# Antibody mutations at a helical site on Q9LSS7

A glutamate on a helix near the C-terminus of the target, UniProt Q9LSS7, lay at the centre of the starting interface, where both chains of an antibody Fv met it. Every structure and every effect on binding described here was predicted by computation, and none was measured.

Target sequence: MGNTSDDDKILSYEDVVLRRSDLDILNGPIFLNDRVIEFYLSFLSTVHSSTTISLIPPSIAFWISNCPDTEYLKDFMKPLNLRDKDLLILPVNDNSNVEVAEGGLHWSLLVYYKEANTFVHHDSYMGVNRWSAKQLFKAVSPFVSNGDASYKECTDTPQQKNGYDCGVFLLATARVICEWFSSGGMKNRDELWFANVKETVPDLVNHLREEILALIKKLMSESVSK

Starting Fv: VH: QVQLQQWGAGLLKPSETLSLTCAVYGGSFSGYYWSWIRQPPGKGLEWIGEISHSGSTNYNPSLKSRVTMSVDTSKNQFSLKVSSVTAADTAVYFCARHSLYGGYMDVWGKGTTVTVSS VL: QSVLTQPPSASGTPGQRVSISCSGSSSNIGRNYVYWYQQLPGTAPKLLIFSNNQRPSGVPDRFSGSKSGTSASLAISGLRSEDEADYYCAAWDDSLRGYVFGTGTKVTVL

Antibody residues are marked HC (heavy chain) or LC (light chain), and target residues have no prefix. Numbering is sequential along each chain.

The central glutamate, E210, accepted hydrogen bonds from LC Y35 and LC S51. Further along the helix, K217 formed a salt bridge with LC D94. In CDR-H3, HC L100 rested against E210, E211 and A214, while HC Y101 lay along K217 and K218. Each mutant was built on and compared with the baseline, the best design up to that point.

## Light-chain loops along the helix

LC Q54→K, in CDR-L2, sent computed binding sharply down. The glutamine had rested against N206, whereas the lysine mutant could not be placed reliably on the target. A longer, charged side chain may fit this spot poorly, but there were no dependable contacts to show why.

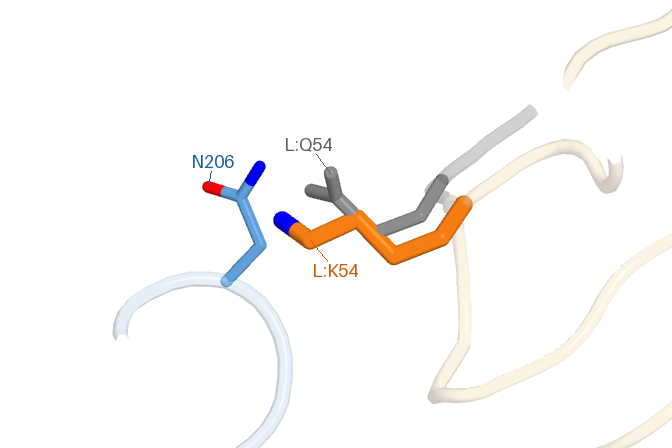
LC Q54→K beside target N206, with the old side chain in gray, the new one in orange and the target in blue. These views use one predicted model apiece and draw its polar contacts as dashes; a bond that most other predictions lack is treated as absent in the text.

With LC Y99→W, in CDR-L3, computed binding stayed about level. The tyrosine had made no consistent contact, but the larger indole reached K218. The Fv shifted, bringing HC E50 into a salt bridge with K218 and HC Y33 against L215, while HC L100 left E210, E211 and A214. The gains and losses apparently cancelled, and the starting design remained the baseline.

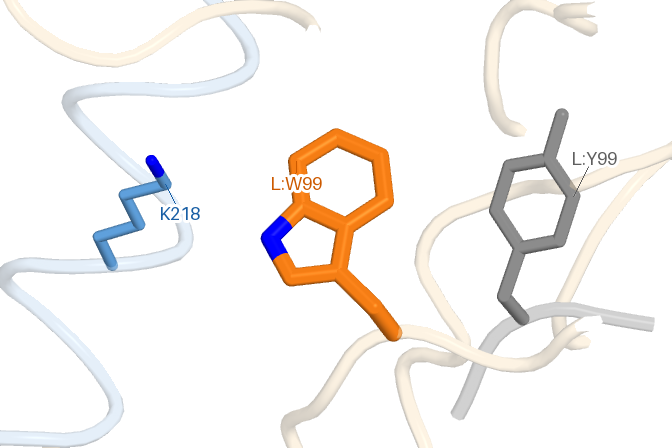
LC Y99→W with target K218.

## CDR-H3 and its neighbouring loops

HC Y101→F was predicted to improve binding and became the baseline. The pose shifted, and the ring moved from K217 and K218 to F43, R175 and E211. Losing the hydroxyl may have made it easier to bury beside F43. HC L100 gave up its original contacts, but HC Y33 gained a hydrogen bond to E222 and HC E50 a salt bridge to K218, so the benefit may have been spread across the interface.

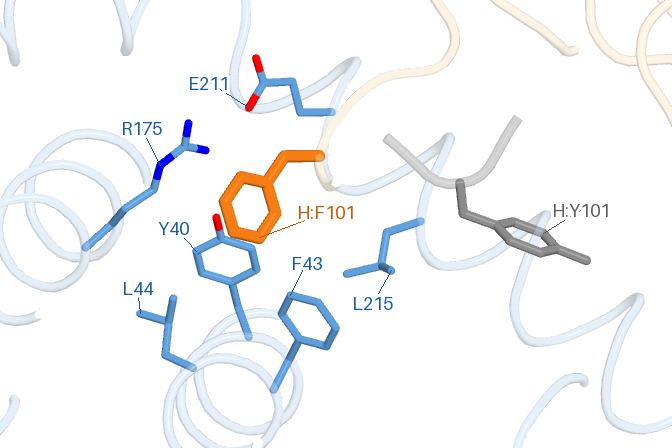
HC Y101→F near target F43, R175 and E211, with the previous binder overlaid on the new pose.

HC H98→D/F101→Y was predicted to impair binding severely. HC H98 had been hydrogen-bonded to K218, and HC F101 had sat against F43, but the mutant had no credible pose. Although an aspartate can pair with a lysine, no such benefit emerged, and the loss could not be assigned to either mutation alone.

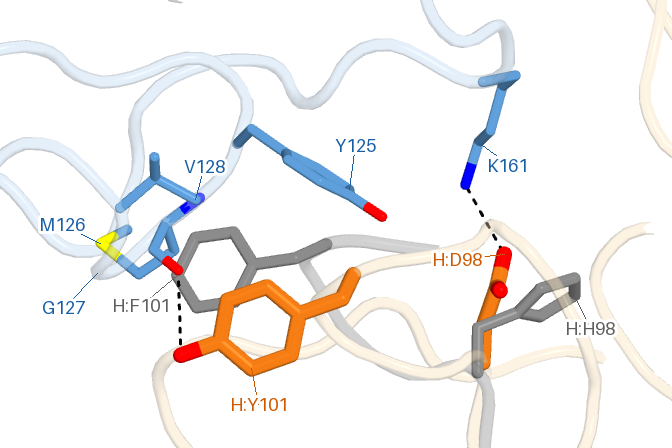
HC H98→D/F101→Y with target Y125, M126, V128 and K161, the previous binder overlaid on the new pose.

HC F101→W left computed binding essentially unchanged. The indole kept F43 and R175 and exchanged E211 for V47 and L215, while LC S51 lost its hydrogen bond to E210. The patch evidently had room for a larger ring, though the lost bond may have offset the added hydrophobic contact. The baseline kept phenylalanine.

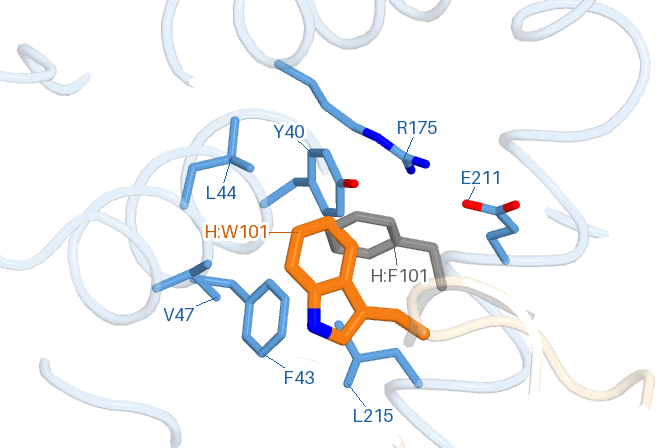
HC F101→W among target F43, V47, R175 and L215.

For HC S52→Y/H98→D/F101→Y, computed binding went far down. HC S52, in CDR-H2, had no stable contact, while the other two positions had engaged K218 and the F43 patch. As with the earlier double mutant, no reliable pose was found, so the added tyrosine brought no rescue.

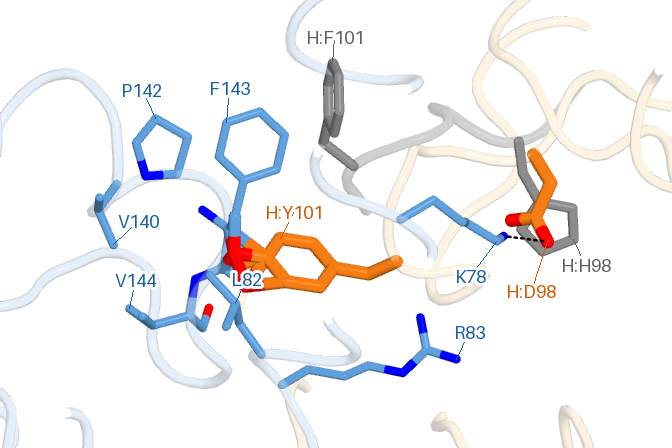
HC H98→D/F101→Y in the triple mutant, with target K78, L82, R83 and F143 and the previous binder overlaid on the new pose.

Combining HC F101→Y/LC S51→R also brought computed binding steeply down. LC S51 had fitted against H207 and E210 and donated a hydrogen bond to the glutamate. Arginine offers a complementary charge but may be too bulky there. That reading is tentative, because the pose was uncertain and the heavy chain had changed too.

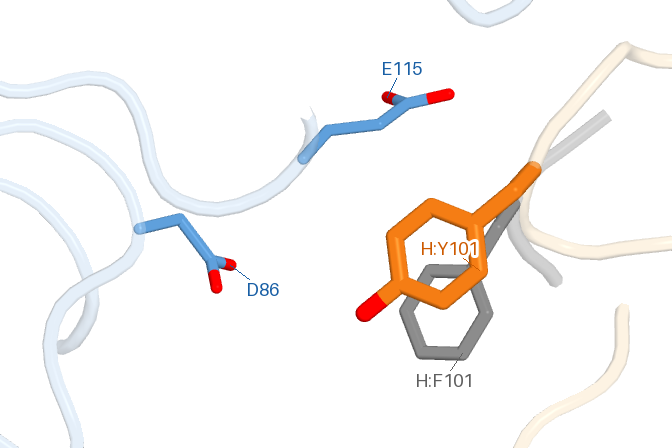
HC F101→Y in the double mutant, with target D86 and E115 and the previous binder overlaid on the new pose.

## Around HC position 100

HC L100→R/F101→Y nudged computed binding up, and both mutations were carried forward. HC L100 had by then been touching F43, whereas the arginine only grazed E211. HC Y101 kept F43 but not R175 or E211. Elsewhere, HC E50 and LC W92 lost their packing against K218, as did LC R97 against V224. A positive charge near E211 may have helped, but the contacts did not account for the slight gain.

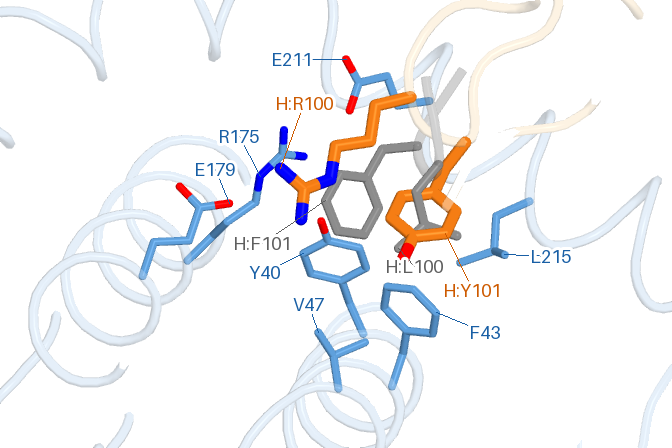
HC L100→R/F101→Y with target F43, R175, E179 and E211.

A large drop in computed binding followed HC S52→Y/R100→L. The serine had lacked a regular partner and the arginine had made only glancing contact, yet the mutant found no well-defined position on the target. Those sparse contacts offered little explanation, and the effects of added bulk and lost charge were not separated.

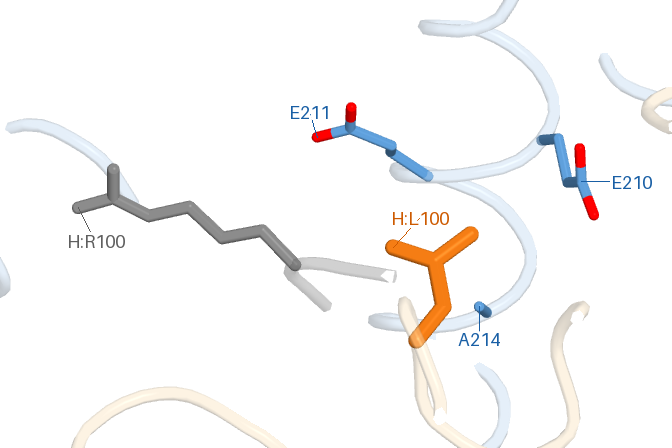
HC R100→L with target E210, E211 and A214, the previous binder overlaid on the new pose.

HC S99→P/R100→L was likewise predicted to impair binding greatly. HC S99 had no lasting target contact, and the mutant's pose was unreliable. Proline restricts the backbone and removes an amide hydrogen, so it might have distorted CDR-H3, although the arginine was lost in the same step.

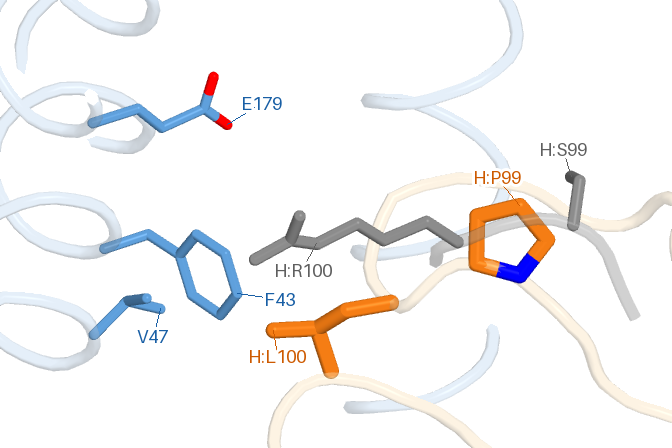
HC S99→P/R100→L with target F43, V47 and E179.

With HC R100→F, computed binding went up, giving a new baseline. Where arginine had brushed E211, the phenyl ring settled against F43, V47 and R175, and HC Y104 gained a hydrogen bond to E211. An aromatic ring can cover nonpolar side chains and lie against an arginine without charge repulsion, which probably suited this patch. It also offers more surface than leucine.

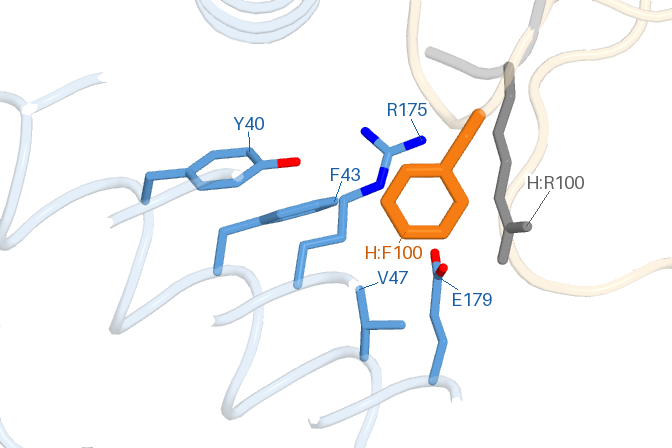
HC R100→F with target Y40, F43, V47, R175 and E179.

## The flanks of CDR-H3

HC F100→L/G103→S lowered computed binding. The leucine touched R175 and E179 but missed F43 and V47. HC G103 had bonded to E210 through its backbone, and the serine kept a hydrogen bond there while also contacting E211. HC N58 gained hydrogen bonds to the backbone of K218 and E222, but HC E50 came close to the similarly charged E222. The bonds from HC Y104 to E211 and LC R31 to N27 disappeared, along with the contact between HC S56 and E222. Poorer coverage of the hydrophobic patch plausibly contributed to the decline.

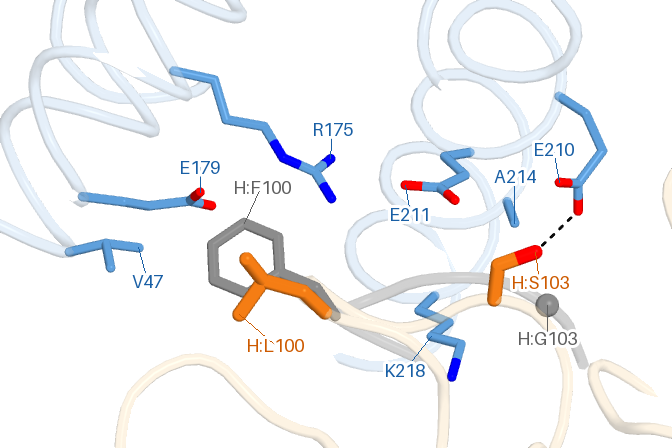
HC F100→L/G103→S with target R175, E179, E210 and E211.

After HC F100→L/G103→A, computed binding fell far below the baseline. No trustworthy pose replaced the one in which these positions had held F43 and E210. This mutant differed from the preceding one only by a hydroxyl, which suggests that a side chain at HC 103 is better tolerated if it can form a hydrogen bond.

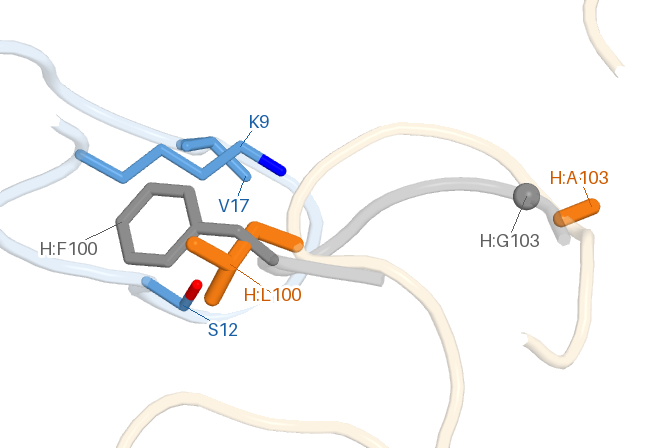
HC F100→L/G103→A with target K9, S12 and V17, the previous binder overlaid on the new pose.

HC H98→E/F100→L was predicted to impair binding heavily. It removed both the histidine bonded to K218 and the ring lying on F43, and its placement was uncertain. As with aspartate, an acid at HC 98 showed no benefit, but the return to leucine could itself have explained the drop.

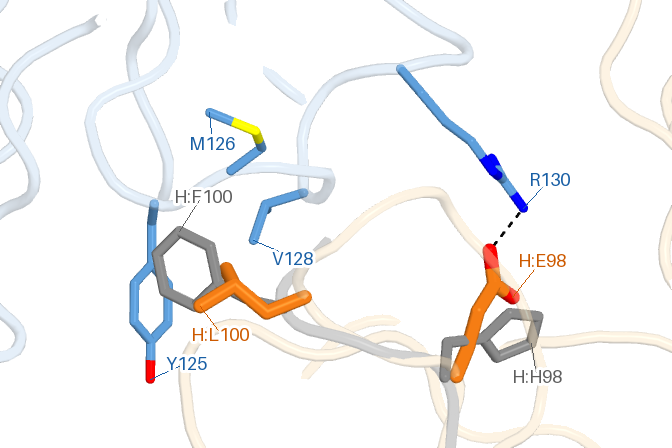
HC H98→E/F100→L with target Y125, M126, V128 and R130, the previous binder overlaid on the new pose.

## The whole interface

The best design was the one produced by HC R100→F. Its computed binding was far above that of the starting Fv, and its interface was modelled with moderate confidence. Because HC 101 had returned to tyrosine, the only net mutation was HC L100→F.

Final Fv: VH: QVQLQQWGAGLLKPSETLSLTCAVYGGSFSGYYWSWIRQPPGKGLEWIGEISHSGSTNYNPSLKSRVTMSVDTSKNQFSLKVSSVTAADTAVYFCARHSFYGGYMDVWGKGTTVTVSS VL: QSVLTQPPSASGTPGQRVSISCSGSSSNIGRNYVYWYQQLPGTAPKLLIFSNNQRPSGVPDRFSGSKSGTSASLAISGLRSEDEADYYCAAWDDSLRGYVFGTGTKVTVL

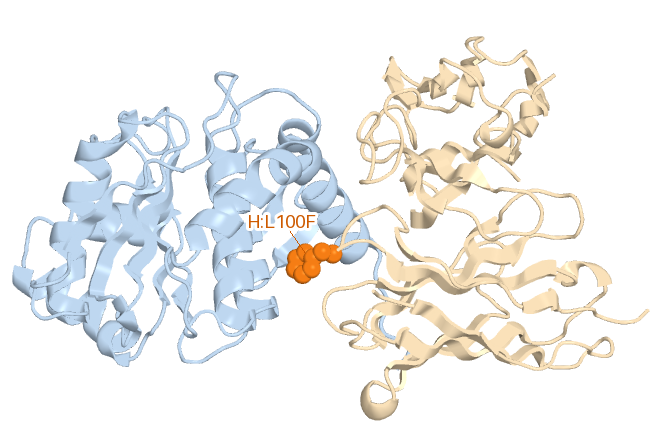
The final complex, with the target in pale blue, the binder in pale orange and the side chain that differs from the start as orange spheres.

The predictions favored aromatic CDR-H3 side chains on the patch formed by F43, V47, R175 and L215. At HC 100, phenylalanine outperformed arginine and leucine. At HC 101, phenylalanine and tryptophan were comparable and preferable to tyrosine when HC 100 was leucine, while tyrosine contacted F43 and L215 in the final design.

Around this patch, the favored model had a polar network. E210 took hydrogen bonds from LC Y35, LC S51 and the backbone of HC G103, while E211 bonded to HC Y104 and E222 to HC Y33. Carboxylates at LC D94 and HC E50 paired with K217 and K218, respectively, and HC H98 and LC Y99 also bonded to K218.

The predictions argued most directly against lysine at LC 54 and a return to leucine at HC 100. Acids at HC 98, tyrosine at HC 52, proline at HC 99, alanine at HC 103 and arginine at LC 51 appeared only in combinations that fared poorly, so the case against each is weaker. Overall, the predictions favored covering F43 and V47 with a ring while preserving the polar partners of E210, K217 and K218.